# Editing a nanobody against a plant transcription repressor

The target was a transcription repressor from a monocot (Liliopsida), possibly just one domain of the protein.

Target sequence: MEEAKPETGIEESITMSISSEDPYQDFRASMEEMVVAHELREWHSLQELLHCYLRLNERKNHKVIMLAFVDLLMQLMEMEKEV

The site was a largely helical surface with adjoining loop residues, where a 125-residue nanobody was modelled.

Starting nanobody: QVQLVESGGGSVQAGGSLRLSCAASGKTSGIGLFGWFRQAPGKEREGVAALLLSNGFEYYADSVKGRFTVSLDNAKNTVYLQMNSLKPEDTALYYCAAISSAPGARKPGSPKTYWGQGTQVTVSA

The predicted pose of the binder on its target:
Amino acid sequence: MEEAKPETGIEESITMSISSEDPYQDFRASMEEMVVAHELREWHSLQELLHCYLRLNERKNHKVIMLAFVDLLMQLMEMEKEV
Amino acid sequence: QVQLVESGGGSVQAGGSLRLSCAASGKTSGIGLFGWFRQAPGKEREGVAALLLSNGFEYYADSVKGRFTVSLDNAKNTVYLQMNSLKPEDTALYYCAAISSAPGARKPGSPKTYWGQGTQVTVSA
């Protein structure tokens, strides 16, 4: 059980569990939580978020991380135009 | 601060090709991502393709993967969408958009996305 860290830190939030069955969904949900929790709206902050995910996760997951990140950006862009 | 102008739309029969252009002007050095979106009548707007400028990563929606290609001409600050094997369901108004870190973009709620006015693509059966 994951009782060693009762409160999730940023590194735990962005590191995929080795037993993940849907890596895209895990990364996508984690990124959305980080964007909301830290109010990330500026390009520089979003770039730093991506860099953290790439640095803290294995290279075999980097393509799916990139996909989740850009998919999230496209969604955020759509929300701005709608308003 | 950034202006985007699309061109290259038009009418084509199914199976045909078109190349859309999106010329960026103004404070373009801060652009981090170009995106292409489309909106068909009666449908919600959807993302189609994007190019992440820092590393060249190309994104495509499943519905267009293998048929559309995004690219950039840095010298002209112009992003392209090459659309091949067009289908009637590709008929839509296509928009170019960009995320920029231009001066002032650090403020909460500041505009991070710039949009063109769109170019119509019509694909006949």

Residues are numbered sequentially along each chain, without an antibody numbering scheme. All structures and outcomes here were computed, and none was confirmed by experiment. Each candidate was built on the running best, initially the starting nanobody, and compared with it.

## L33D and Y59W

The binder's Leu33, in CDR1, rested against the target's Val70, Leu73 and Met77. Tyr59, in CDR2, touched the target's Leu67, Val70, Asp71 and Met74 and hydrogen-bonded to Asp71.

The candidate ranked far lower, with no reliably placed complex. Burying aspartate among hydrophobic residues is costly, and tryptophan lacks tyrosine's hydroxyl, so either edit could have been responsible.

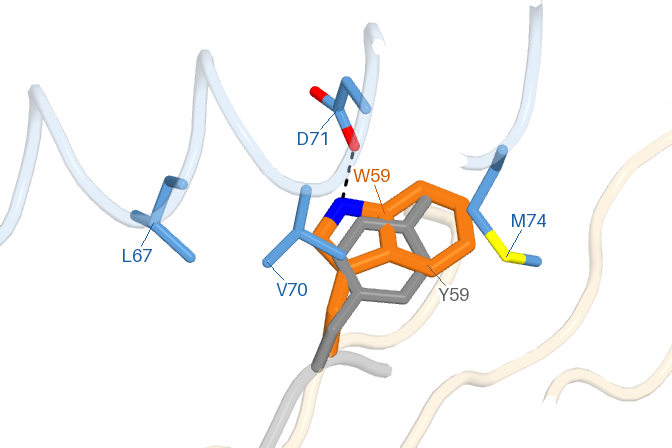
Y59W beside target Leu67, Val70, Asp71 and Met74, with the old side chain gray, the new one orange and target residues blue. The close-ups each come from a single predicted structure, whose polar contacts are dashed; the text follows the consensus of the predictions, so the two can differ.

## T113H

In the binder's CDR3, Thr113 touched the target's Met77 and made two hydrogen bonds to Glu80, one through its backbone.

Predicted affinity fell. Histidine touched both target residues but made neither bond, and the binder's Leu33 lost Met77. The larger ring probably disturbed a geometry that suited threonine.

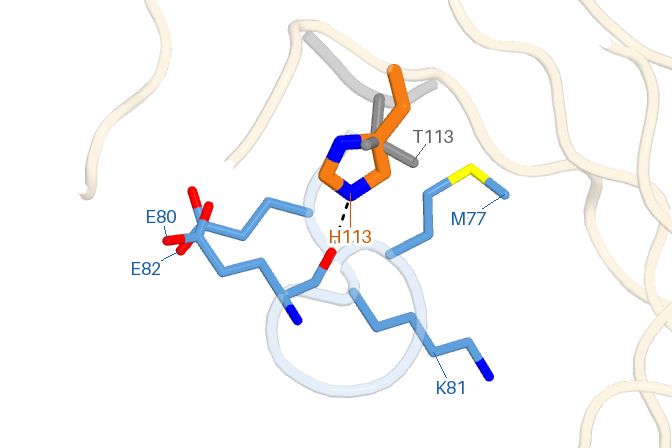
T113H near target Met77 and Glu80.

## A50I and I99S

The binder's Ala50, in CDR2, lay against the target's Met74, while Ile99, in CDR3, met Trp43, Leu73 and Met77.

This pair ranked much lower and gave no dependable pose. Isoleucine may have crowded position 50, or serine may have left a hydrophobic patch uncovered.

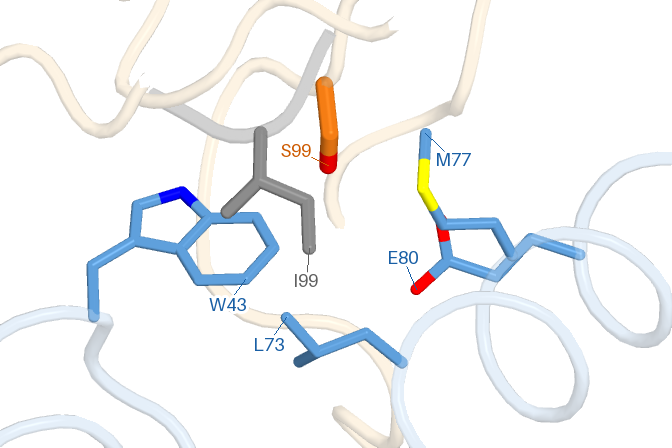
I99S among target Trp43, Leu73 and Met77.

## S101L and G109E

In CDR3, Ser101 contacted the target's Trp43, and Gly109 grazed its Arg41.

The candidate ranked lower. Leu101 still met Trp43, and Glu109 only brushed Arg41 and Glu42. The binder's Pro108 and Pro111 gained contact with Glu42, but its Ile99 lost Trp43 and Leu73, suggesting that the loop had shifted at the expense of hydrophobic packing.

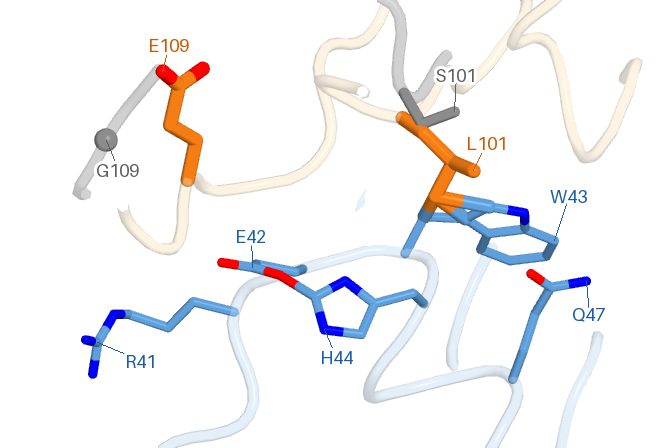
G109E and S101L near target Arg41, Glu42 and Trp43, with the old binder laid onto the new pose.

## P111I

Pro111, in CDR3, had no consistent contact with the target.

Predicted affinity rose, and P111I entered the running best. Isoleucine packed against the target's Arg41, Glu42, Trp43 and Leu46 and formed a backbone-to-backbone hydrogen bond with Arg41. Replacing proline frees a backbone NH, and the branched side chain adds hydrophobic surface. These gains apparently outweighed losses elsewhere, including a hydrogen bond from the binder's Thr113 to the target's Glu80.

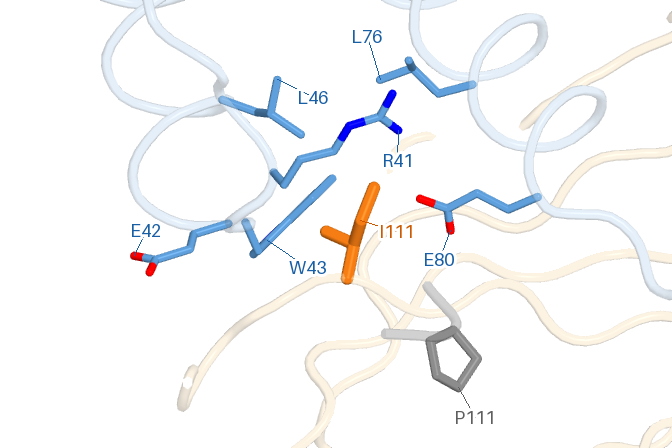
P111I near target Arg41, Glu42, Trp43 and Leu46, with the old binder laid onto the new pose.

## G35F and K112N

The binder's Gly35, in CDR1, barely reached the target's Met77, and Lys112, in CDR3, had no stable partner.

Together the edits lowered the ranking. Phe35 met the target's Leu73, Met74 and Met77, while Asn112 found no steady contact. However, the binder's Leu33 lost Val70 and Met77, and its Arg45 lost a salt bridge to Glu78. The added ring may have displaced existing packing.

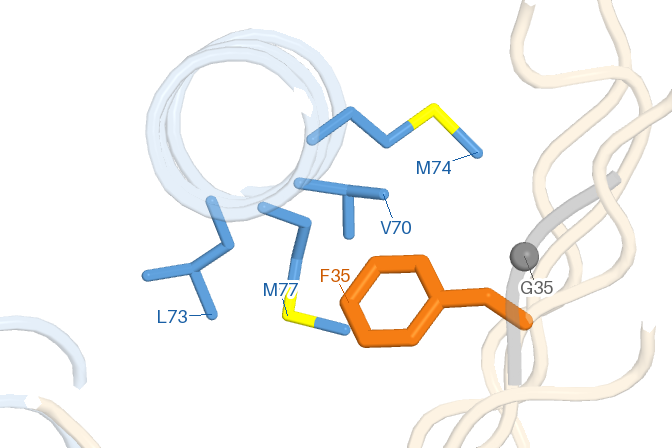
G35F facing target Leu73, Met74 and Met77.

## F57M and T113R

The binder's Phe57, in CDR2, covered the target's Met66, Leu67 and Val70. Thr113 now rested on the target's Met77 and Glu80.

Predicted affinity fell steeply, and the complex could not be placed with confidence. The lost aromatic ring or the bulky arginine could each have explained this.

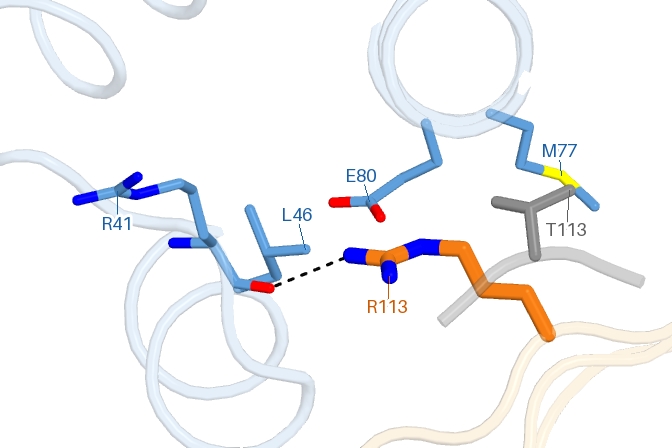
T113R near target Arg41, Met77 and Glu80.

## N55S and S110E

Both binder residues were peripheral: Asn55, in CDR2, skimmed the target's Met66, and Ser110, in CDR3, its Arg41 and Glu42.

The candidate ranked higher, so both edits were carried forward. Ser55 remained marginal, whereas Glu110 packed against Arg41, plausibly helped by their opposite charges. The binder's Leu52 also gained the target's Val70, and Tyr59 regained packing on Asp71. Neither edit was tested alone.

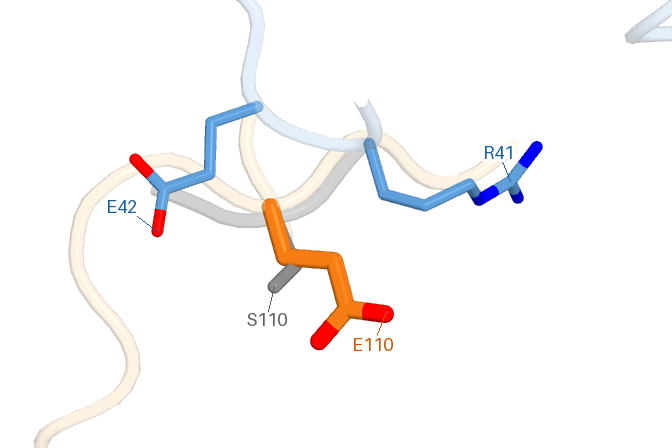
S110E beside target Arg41 and Glu42.

## G109S

By now the binder's Gly109 formed a backbone-to-backbone hydrogen bond with the target's Trp43.

Predicted affinity dropped. Serine lacked that bond and only grazed the target's Glu42 and Trp43. Glycine allows backbone angles that other residues resist, which may have mattered in this loop.

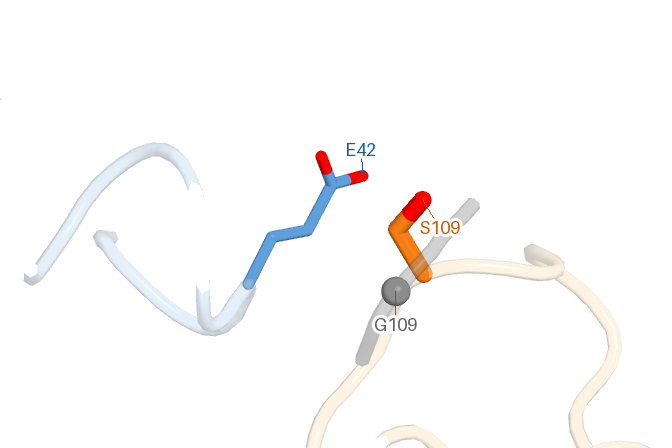
G109S beside target Glu42.

## I111N

The binder's Ile111 lay against the target's Arg41, Glu42, Trp43 and Leu46, its backbone bonded to that of Arg41.

This candidate ranked far lower. Asparagine merely brushed the target's Arg41, Glu42 and Glu80, and the bond disappeared. Since asparagine also has a backbone NH, the hydrophobic side chain was probably what held this stretch in place.

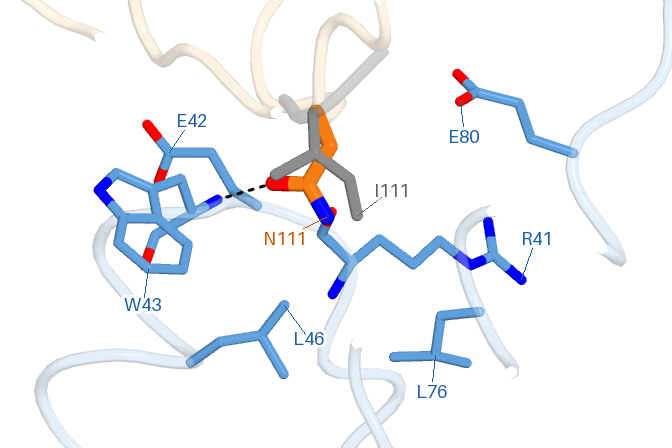
I111N near target Arg41, Glu42, Trp43, Leu46 and Glu80.

## G32A and Y59F

In CDR1, Gly32 lightly touched the target's Trp43. The binder's Tyr59 sat on Val70, Asp71 and Met74 and hydrogen-bonded to Asp71.

A large fall in predicted affinity followed, with no trustworthy pose. Phenylalanine lacks the hydroxyl for that bond, although alanine could also have strained CDR1.

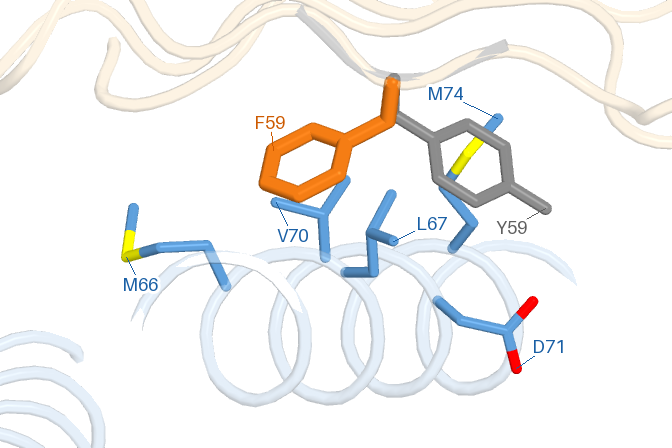
Y59F near target Val70, Asp71 and Met74, with the variant laid onto the earlier pose.

## I99W and T113F

The binder's Ile99 contacted the target's Trp43, Leu73 and Met77. Thr113 touched Met77 and again had both hydrogen bonds to the target's Glu80.

The pair ranked much lower, and its placement was unreliable. Two large rings may have overfilled the space around Met77, and phenylalanine cannot replace threonine's hydroxyl.

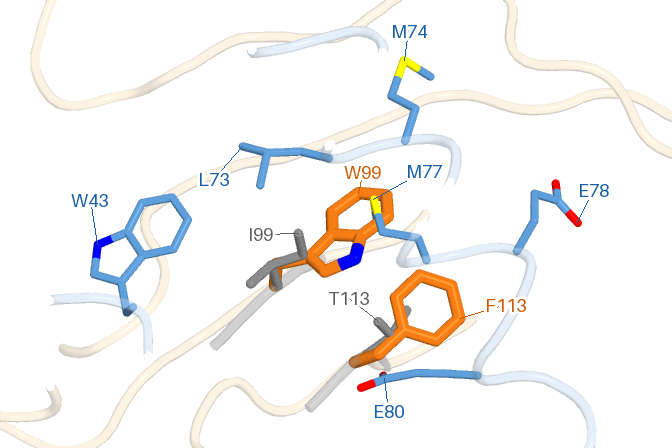
I99W and T113F around target Trp43, Met77 and Glu80, with the variant laid onto the earlier pose.

## F57M

Here the binder's Phe57, lying across the target's Met66, Leu67 and Val70, was edited alone.

Predicted affinity fell sharply, and no convincing pose emerged. Methionine is hydrophobic too, so the patch seemed to need a broad, rigid ring. This edit may also have sufficed to explain the earlier fall with T113R.

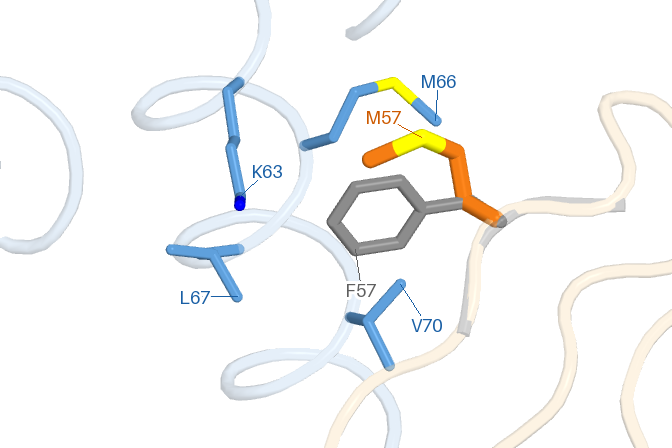
F57M near target Met66, Leu67 and Val70, with the variant laid onto the earlier pose.

## I99L and P108G

The binder's Ile99 sat against the target's Trp43, Leu73 and Met77, while Pro108, in CDR3, barely met Glu42.

This candidate ranked higher and became the running best, carrying both edits. Leu99 and Gly108 kept the same partners, so the contacts did not explain the gain. Leucine's different branching or glycine's flexibility may have eased the fit.

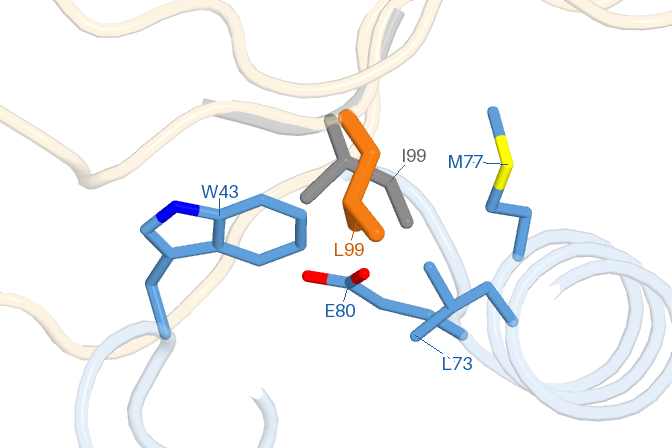
I99L among target Trp43, Leu73 and Met77.

## G109W and K112Y

The binder's Gly109 had its backbone bond to the target's Trp43, and Lys112 just reached Glu80.

The ranking went down. Trp109 lost the bond and only skimmed the target's Arg41, Glu42 and Trp43, while Tyr112 made no lasting contact. The binder's Glu110 also left Arg41, suggesting that the added bulk unsettled the loop.

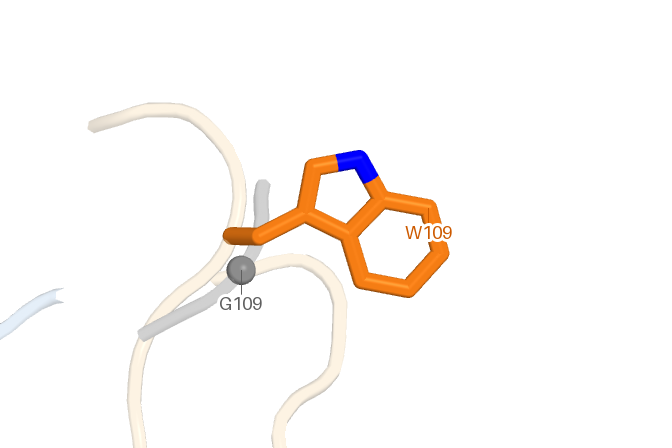
G109W, with no target residue close enough to be drawn.

## L33Y and G109T

The binder's Leu33 touched the target's Leu73 and Met77, and Gly109 was bonded to the Trp43 backbone.

The candidate ranked far lower, without a credible pose. Tyrosine may have been too large for its space, or branched threonine may have restricted CDR3.

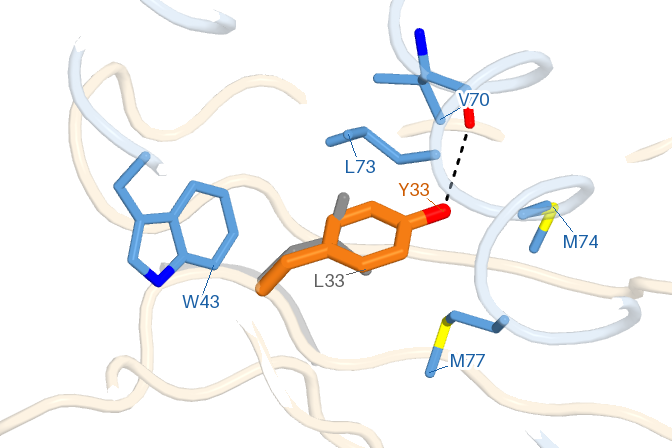
L33Y near target Val70, Leu73 and Met77.

## F57M and G109H

These edits replaced the binder's Phe57, on the target's Met66, Leu67 and Val70, and Gly109, bonded to the target's Trp43.

Predicted affinity fell a long way. Met57 kept Met66 and Leu67 but lost Val70, and the binder's Leu52 lost Trp43. His109 retained the backbone bond, so glycine was not essential for it. Given its earlier result alone, F57M was the likelier cause.

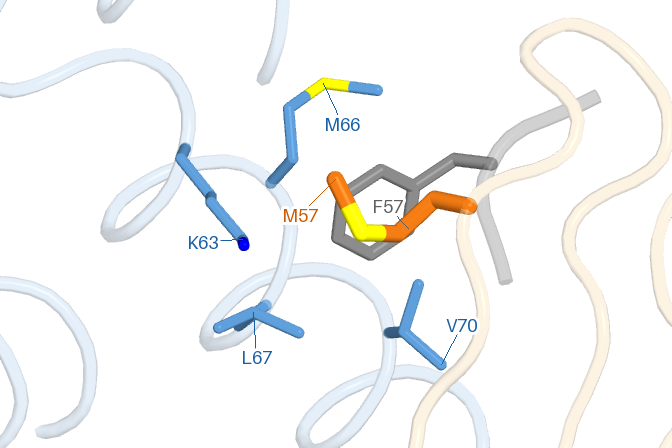
F57M beside target Met66, Leu67 and Val70.

## L52G and G109R

In CDR2, Leu52 bridged the target's Trp43 and Val70, while the binder's Gly109 held its backbone bond to Trp43.

The pair ranked much lower and yielded no secure pose. Removing leucine probably left a gap, though arginine may also have disturbed CDR3.

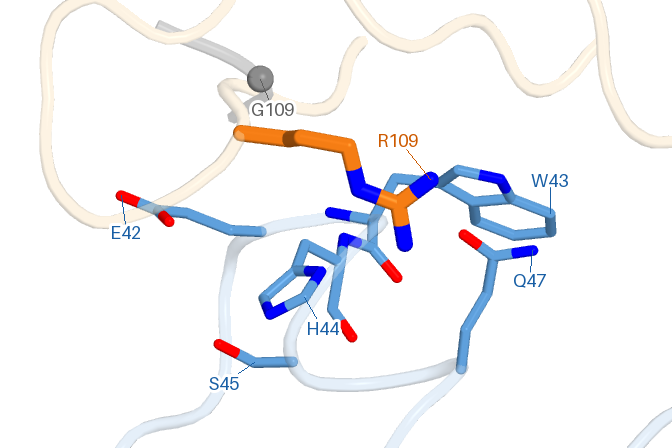
G109R near target Glu42 and Trp43, with the variant laid onto the earlier pose.

## The resulting design

The best design carried N55S, I99L, P108G, S110E and P111I. It ranked far higher than the start, with a confidently predicted interface.

Final nanobody: QVQLVESGGGSVQAGGSLRLSCAASGKTSGIGLFGWFRQAPGKEREGVAALLLSSGFEYYADSVKGRFTVSLDNAKNTVYLQMNSLKPEDTALYYCAALSSAPGARKGGEIKTYWGQGTQVTVSA

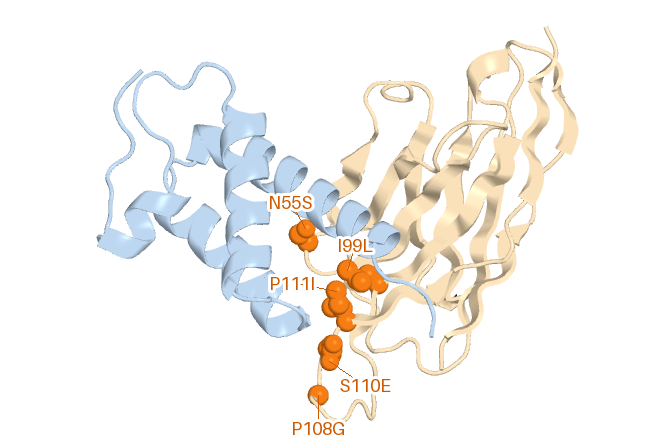
The whole final complex, with the target pale blue, the binder pale orange and side chains that differ from the start as orange spheres.

## What this target wants from a binder

The predictions favored close-fitting hydrophobic cover over the target's Trp43, Val70, Leu73, Met74 and Met77. The binder supplied it through leucines at 33, 52 and 99, a small Ala50, and framework Phe37 and Trp115. Single edits gave the clearest support for aromatic Phe57 on the target's Met66, Leu67 and Val70, and for hydrophobic Ile111 against its Trp43 and Leu46.

Around that core, the favored design paired binder Tyr59 with target Asp71, Thr113 with Glu80, Arg45 with Glu78 and Glu110 with Arg41. The binder's Gly109 and Ile111 added backbone bonds to the target's Trp43 and Arg41.

The predictions argued against methionine at binder position 57, asparagine at 111, histidine at 113 and replacing Gly109. With less certainty, because those edits came in pairs, they also disfavored adding large rings or polar groups to the hydrophobic core, or removing side chains from it.